Our target is a DUF4920 domain-containing protein from Flavobacteriales, and the chain shown may be just one of its domains. The binder is a minibinder of 76 residues. Here are the two chains.

Target sequence: MKLKIGILAMTMIALVACSTNTNEVETTEENVAEQIDLSQYENFGASFTADEYLTMQEMQEKYHALEVGDSVEVTFLSTVNSVCQKKGCWMKLDLGGEDELSFVRFKDYEFFVPKDAEGANAVVKGWAHKEEISVEELRHYAKDAGKSDEEIDAITEPKTEYTFLAEGVFLKKNEDAE

Starting binder sequence: NRKRREYRRRLRQLSGEERERILEEEARNFRRFMRIKREMEREGGLTEEDYRAFRMREEKINDVFSDEEKRRILAQ

A model of the two together, with the target as the first chain:
């Protein structure tokens, strides 16, 4: 069925893929022109240029290569996974792996991001850190958040966290969310 | 730990004026942090992620200032 459309879709894909002059030109695709047009983005915190940046996957690899307790200054591209719903004072950025996230906070608490930024494209500049959160600290967080004794007692292993202290953020919301 | 020793070494290498400015900036940042935390507590309490975010900020401050150093700054 979709096979006629799949044939049409393959035919249309073939037509789109090869019927337009864009195929021979677009196959060159100028992928090396990887500059991000930040004029399409809303800036929070320090403004910066993204002349050099890591992709989401390159940032994941960067985090994997860090030693616990070490840090590195980078600029990277990602997608906003979630945002603090109270004041936007933290956000999580996708790292491309299975549920790997960068936990982002903002330098000196001087700026935040919009609470509705989930799904936005993000470019951030700042300091990536690799940290270990001890069982004692995890239990303390859970207690402060009002978790039950059973939930707290279930915390038995430390957690490695990828964190980021952002000096500047650019966000562009996804326009075809409808 | 290594970051605390590096921080102390850096502080000792600064002039008295530079050191005072860094400490004042850290105190100002700490006050802002605490204000934001209290405001969020009033807005319906903190989630576990909120507590982690504030603890991680405190830990980063503690990589620069220990809890004891912060108490000294606030006692001024």

Now the site. The target offers loops carrying K86, K87, C89 and W90, then D108, Y109, E110 and F112. Beside them lie strands with K92, F103, R105, E131, I133, E161 and T163, and a helix with E137, Y141, A142, D144 and A145. So lysines, acids and aromatic rings sit close together. The binder's helix 2 faces mainly the loops, while its helix 3 covers the strands and the target helix. No laboratory affinities support the answers below: structures and outcomes alike are computed. Each design is compared with the parent sequence, meaning the best one so far.

Would Y51→E tighten or loosen the grip on the target? Loosen it, the prediction says. In the parent sequence, binder Y51, on helix 3, lies against target D144 and A145, and its side chain hydrogen-bonds to the backbone of D144. The model gives no reliable placement for E51. A likely reason for the loss is that glutamate brings negative charge towards the acid D144. Y51 stays.

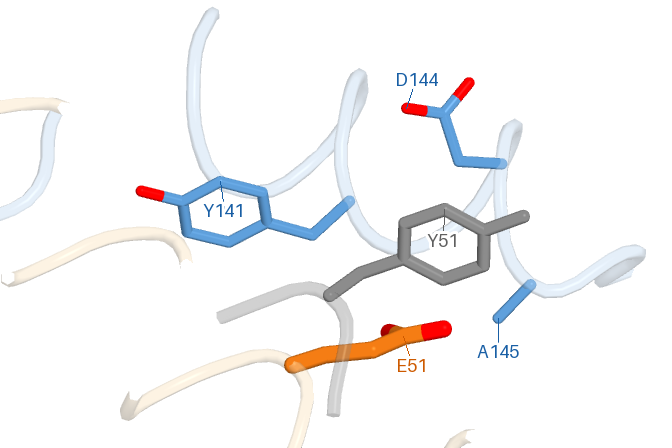
Binder Y51→E near target Y141, D144 and A145, laid onto the earlier pose, with the old side chain gray, the new one orange and the target blue. In every panel, a dashed line is a polar contact in that particular model; the text counts only contacts that most of the models share.

What consequence does the trio I36→M, L46→E and K60→R have for binding? It becomes much weaker, by prediction. Binder I36 sits on target Y109 and F112; L46 and K60 make only marginal contacts, L46 with K86 and A145, K60 with R105. The variant's interface isn't modelled reliably, so the contacts can't explain the size of the fall or say which substitution causes it. All three are dropped.

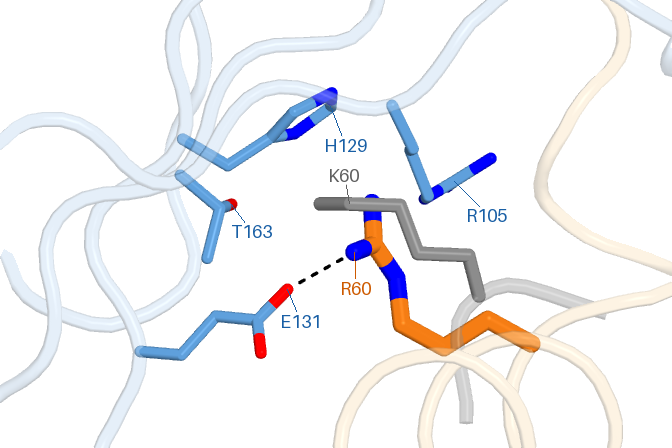
Binder K60→R near target R105, H129, E131 and T163.

Tell me plainly whether N29→A helps or harms the binder's binding. It helps, according to the model. N29, on helix 2, hydrogen-bonds to target D108. A29 gives up that bond and merely rests against D108. Why might less be more? Perhaps because alanine is small and suits a helix better than asparagine does. A29 joins the parent sequence.

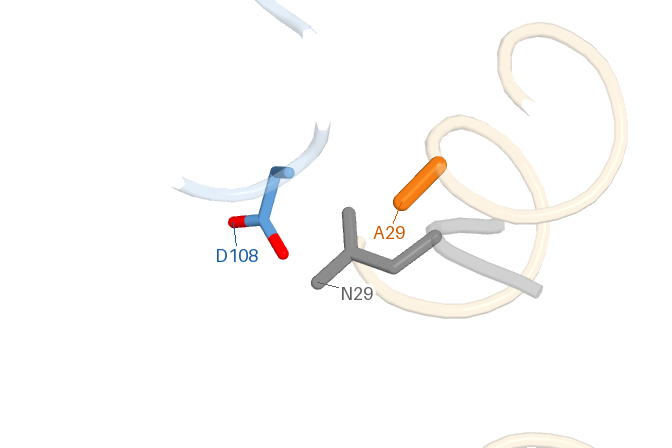
Binder N29→A beside target D108.

How does the pair E39→D and R52→E change affinity for the target? It probably lowers it, and by a lot. Binder E39 pairs with target K87. R52 pairs with E161 and lies along F103 and Y141, though it also sits near the like-charged K92 and K159. The new side chains have no dependable modelled positions. Glutamate at 52 would probably meet E161 as like charge, but the shorter aspartate at 39 may share the blame. Neither is kept.

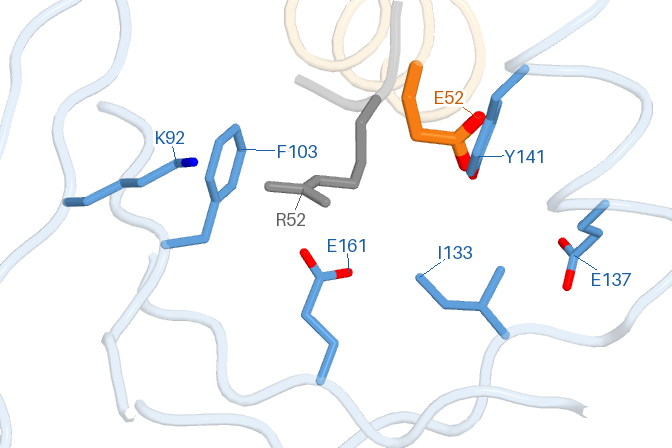
Binder R52→E, laid onto the earlier pose, near target K92, F103, I133, E137, Y141 and E161.

True or false: relative to the parent sequence, E48→P with R57→M would favor binding to the target. True, and the predicted gain is large. At 48, near the start of helix 3, proline keeps contact with target A145 but leaves A142 and K147. At 57, methionine still covers Y109 but loses arginine's salt bridge with D108, which binder K60 now makes instead. Methionine's uncharged, flexible chain may suit the ring of Y109, though the pair can't be separated. Both substitutions are carried forward.

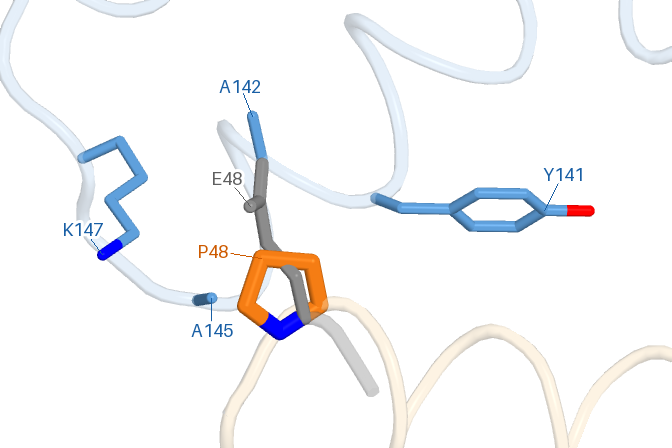
Binder E48→P near target Y141, A142, A145 and K147.

Judge the variant with R55→N, M56→D and M57→L: does binding to the target drop? Yes, sharply, by prediction. N55 keeps touching target Y141 and adds a hydrogen bond; L57 still covers Y109. The greater change is at 56, where methionine touches F103, R105 and T163. Aspartate gains a salt bridge with R105 but leaves F103 and T163 and comes near E131, another acid. That exchange is a plausible cause, not a proven one. The parent sequence stands.

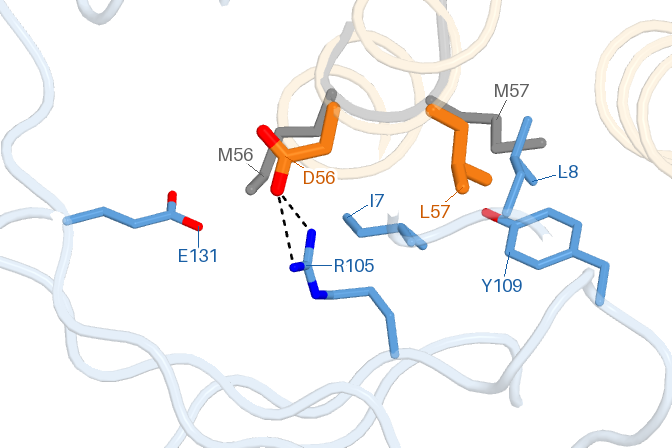
Binder M56→D and M57→L near target I7, L8, R105, Y109 and E131, with the old binder laid onto the new pose.

Would A29→K, R32→Y and M57→T together tighten or loosen the grip on the target? Loosen it, the model expects. K29 gains a salt bridge with target D108, and T57 a hydrogen bond to R105. Against that, Y32 keeps Y109 but loses arginine's contact with E110 and its hydrogen bond to the backbone of D108. Losing the positive charge at 32, beside acidic residues, may outweigh the gains, but the three changes came together. None is kept.

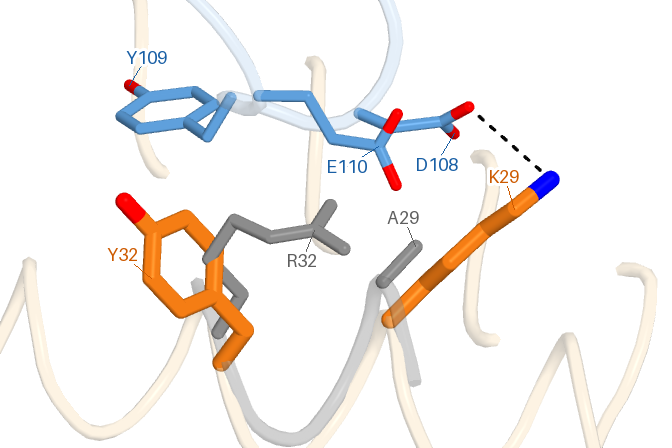
Binder R32→Y and A29→K near target D108, Y109 and E110.

What consequence does R52→H have for the binding of the binder to the target? None to speak of; predicted binding is about the same. R52 forms salt bridges with target E131 and E161 and lies on F103, I133 and Y141. H52 reaches less, yet still touches F103 and hydrogen-bonds to E161. Keeping a polar partner for E161 may be enough here. The parent sequence retains R52.

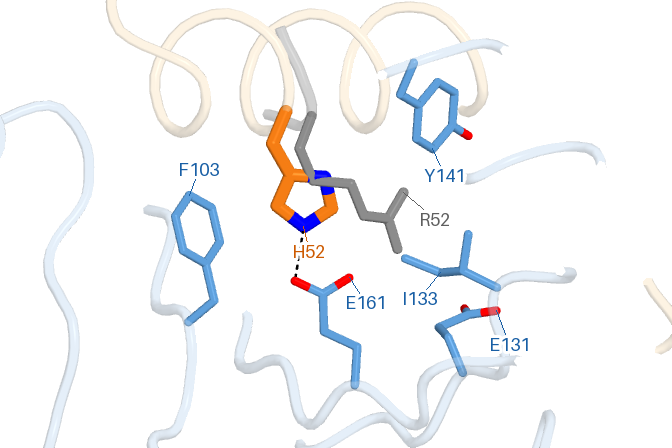
Binder R52→H near target F103, E131, I133, Y141 and E161.

Tell me plainly whether R55→E helps or harms the binder's binding. Neither, really, as far as the model can tell. Both side chains rest on target Y141. Glutamate adds a hydrogen bond to it but sits near E137, a like charge, and those two effects may roughly cancel. R55 remains for now.

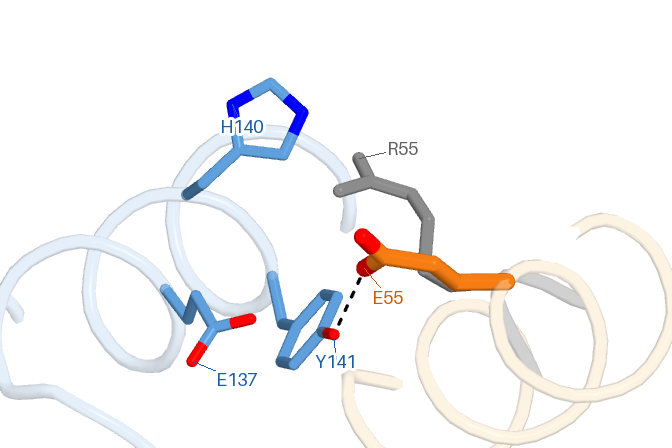
Binder R55→E near target E137, H140 and Y141.

How does A53→I change affinity for the target? It probably lowers it. A53, in the middle of helix 3, fits against target F103 and R105. I53 touches W90, F103 and Y109, which sounds richer, but R105 is lost, and so is the backbone hydrogen bond from binder G44 to K86. The extra bulk probably fits poorly in a close-packed spot. Alanine stays.

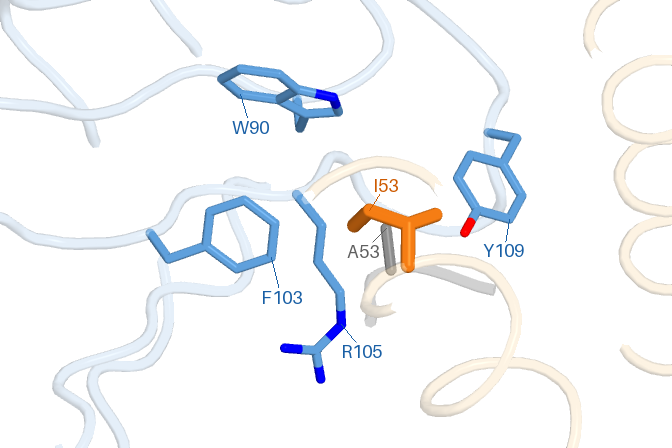
Binder A53→I near target W90, F103, R105 and Y109.

True or false: relative to the parent sequence, E49→L, R55→F and M57→I would favor binding to the target. False; the trio is predicted to disfavor it strongly. All three new side chains keep their neighbors: L49 has W90, K92 and F103, F55 has Y141, and I57 has Y109. What vanishes is the salt bridge from binder E49 to target K92. That loss may matter most, though the trio can't prove it. The parent sequence is unchanged.

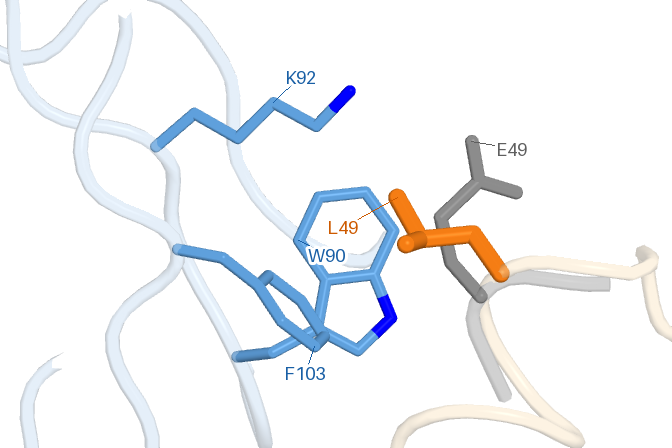
Binder E49→L near target W90, K92 and F103.

Judge the K60→S variant: does binding to the target drop? No, it holds about steady in the prediction. K60, towards the end of helix 3, makes a salt bridge with target D108; S60 makes no lasting contact. Salt bridges exposed to water often contribute little, which may be the case here. K60 is kept.

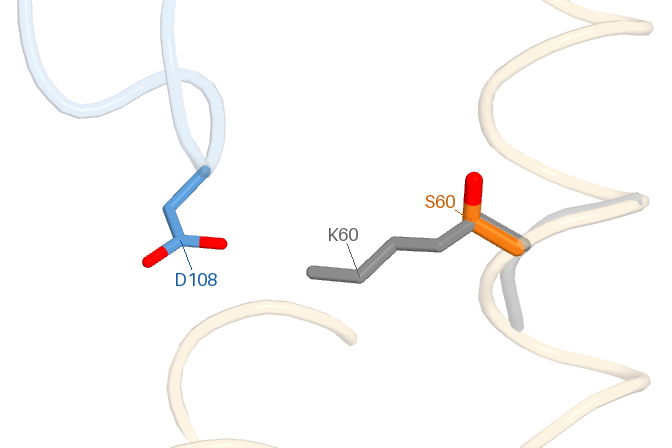
Binder K60→S near target D108.

Would E41→L, R55→D and D63→N together tighten or loosen the grip on the target? Tighten it, by prediction. Yet positions 41 and 63 touch nothing steadily on the target, before or after. D55 stays on target Y141 and adds a hydrogen bond, with E137 nearby as like charge. The contacts don't really account for the gain, and no single substitution can claim it. All three enter the parent sequence.

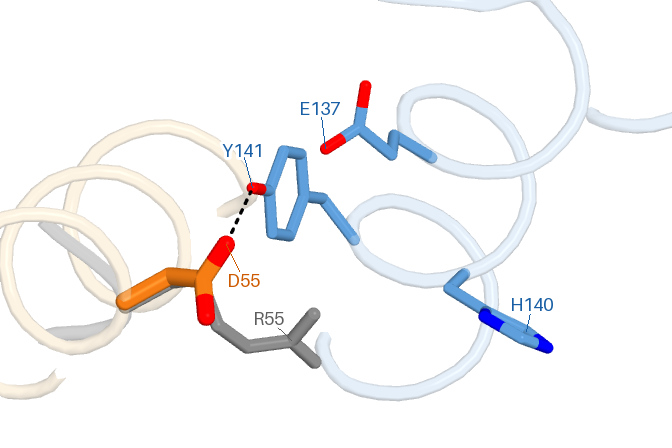
Binder R55→D near target E137, H140 and Y141.

What consequence does E49→R have for the binding of the binder to the target? Binding is predicted to become much weaker. E49 lies against target W90, K92 and F103 and pairs with K92. R49 finds a new partner in E161, but now sits near K92 and K159 with the same charge. Positive charge among lysines is the likely trouble. E49 stays.

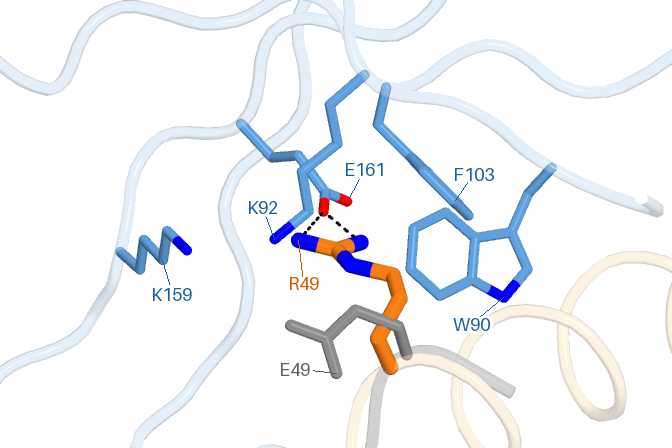
Binder E49→R near target W90, K92, F103, K159 and E161.

Tell me plainly whether F33→N with G44→K helps or harms the binder's binding. It harms it, badly, in the model's judgment. Both F33 and N33 touch target Y109, but asparagine is smaller and polar, a poorer match for an aromatic ring. At 44, the backbone hydrogen bond to K86 passes to binder G45. The loss of the phenylalanine is the likelier cause, though lysine at 44 can't be cleared. Neither is adopted.

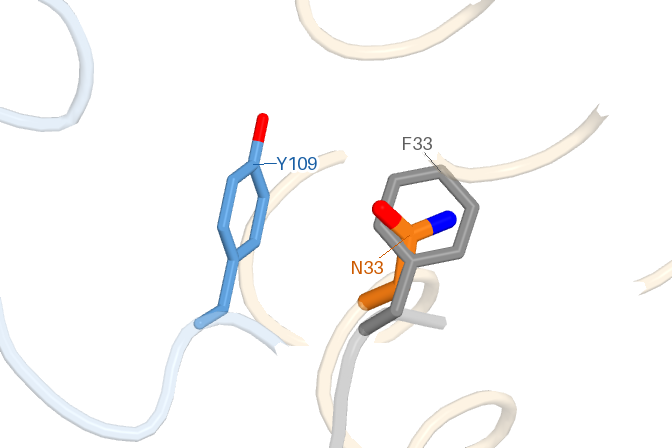
Binder F33→N near target Y109.

How does A29→F change affinity for the target? It probably lowers it. Like A29, F29 touches only D108 on the target. A large, greasy ring has little to gain from an acid, which may be why the added size doesn't pay. A29 holds its place.

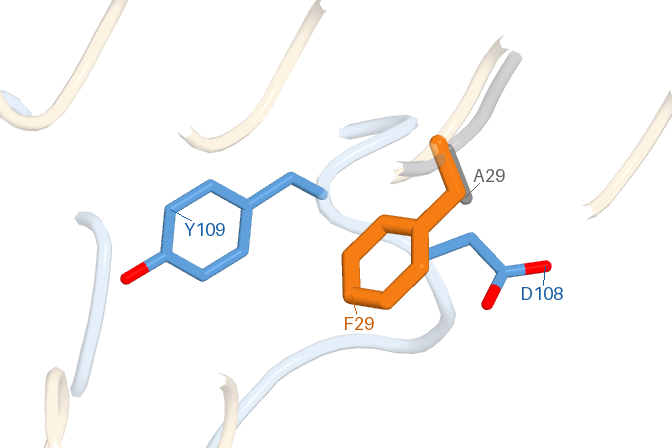
Binder A29→F near target D108 and Y109.

True or false: relative to the parent sequence, P48→K would favor binding to the target. False; binding would be about unaffected, by prediction. P48 touches target Y141, A145 and K147; K48 touches Y141, A142 and K147. Much of the same surface stays covered, which may be why little changes. The parent sequence keeps P48.

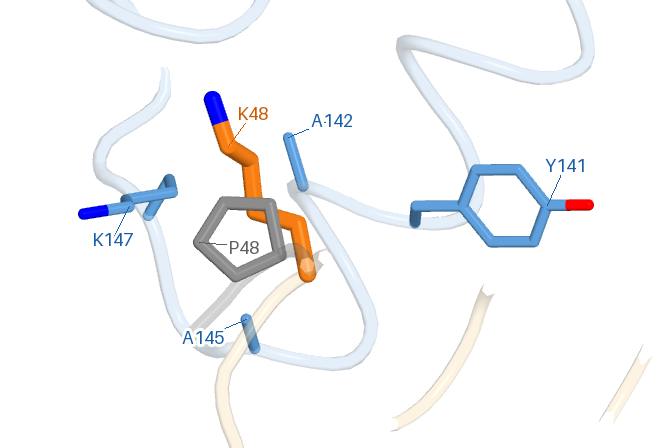
Binder P48→K near target Y141, A142, A145 and K147.

So the overall best is the parent sequence we now hold, with N29→A, E41→L, E48→P, R55→D, R57→M and D63→N. It is predicted to bind far better than the starting design.

Final binder sequence: NRKRREYRRRLRQLSGEERERILEEEARAFRRFMRIKREMLREGGLTPEDYRAFDMMEEKINNVFSDEEKRRILAQ

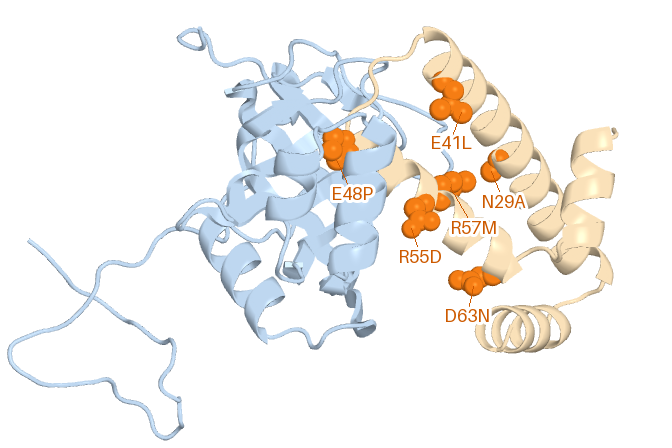
The whole final complex, with the target pale blue, the binder pale orange and the side chains that differ from the start shown as orange spheres.

What, then, does this target want from a binder? The predictions favor a negative side chain at binder 49, beside target K92: arginine there is costly, and leucine fails in company. They favor tyrosine at 51, near D144, over glutamate. At 53, against F103 and R105, they favor small alanine over isoleucine. At 29, beside D108, alanine again does better than asparagine or phenylalanine, and lysine gains nothing visible in its group.

Other lessons are softer, because substitutions came together. Keep an aromatic ring at 33 for Y109, and a greasy side chain at 56 for F103 and T163. Methionine at 57 arrives with a large gain, but its own share is unknown. At 52, arginine or histidine can serve E161, while glutamate is a risk.

Some positions are forgiving. At 55, arginine and glutamate come out alike, and aspartate belongs to the best design. At 48, proline and lysine are about equal, and at 60 the salt bridge to D108 seems dispensable. Above all, avoid putting like charge beside the target's lysines or acids at the center of the site, and don't assume that one more contact means a better binder.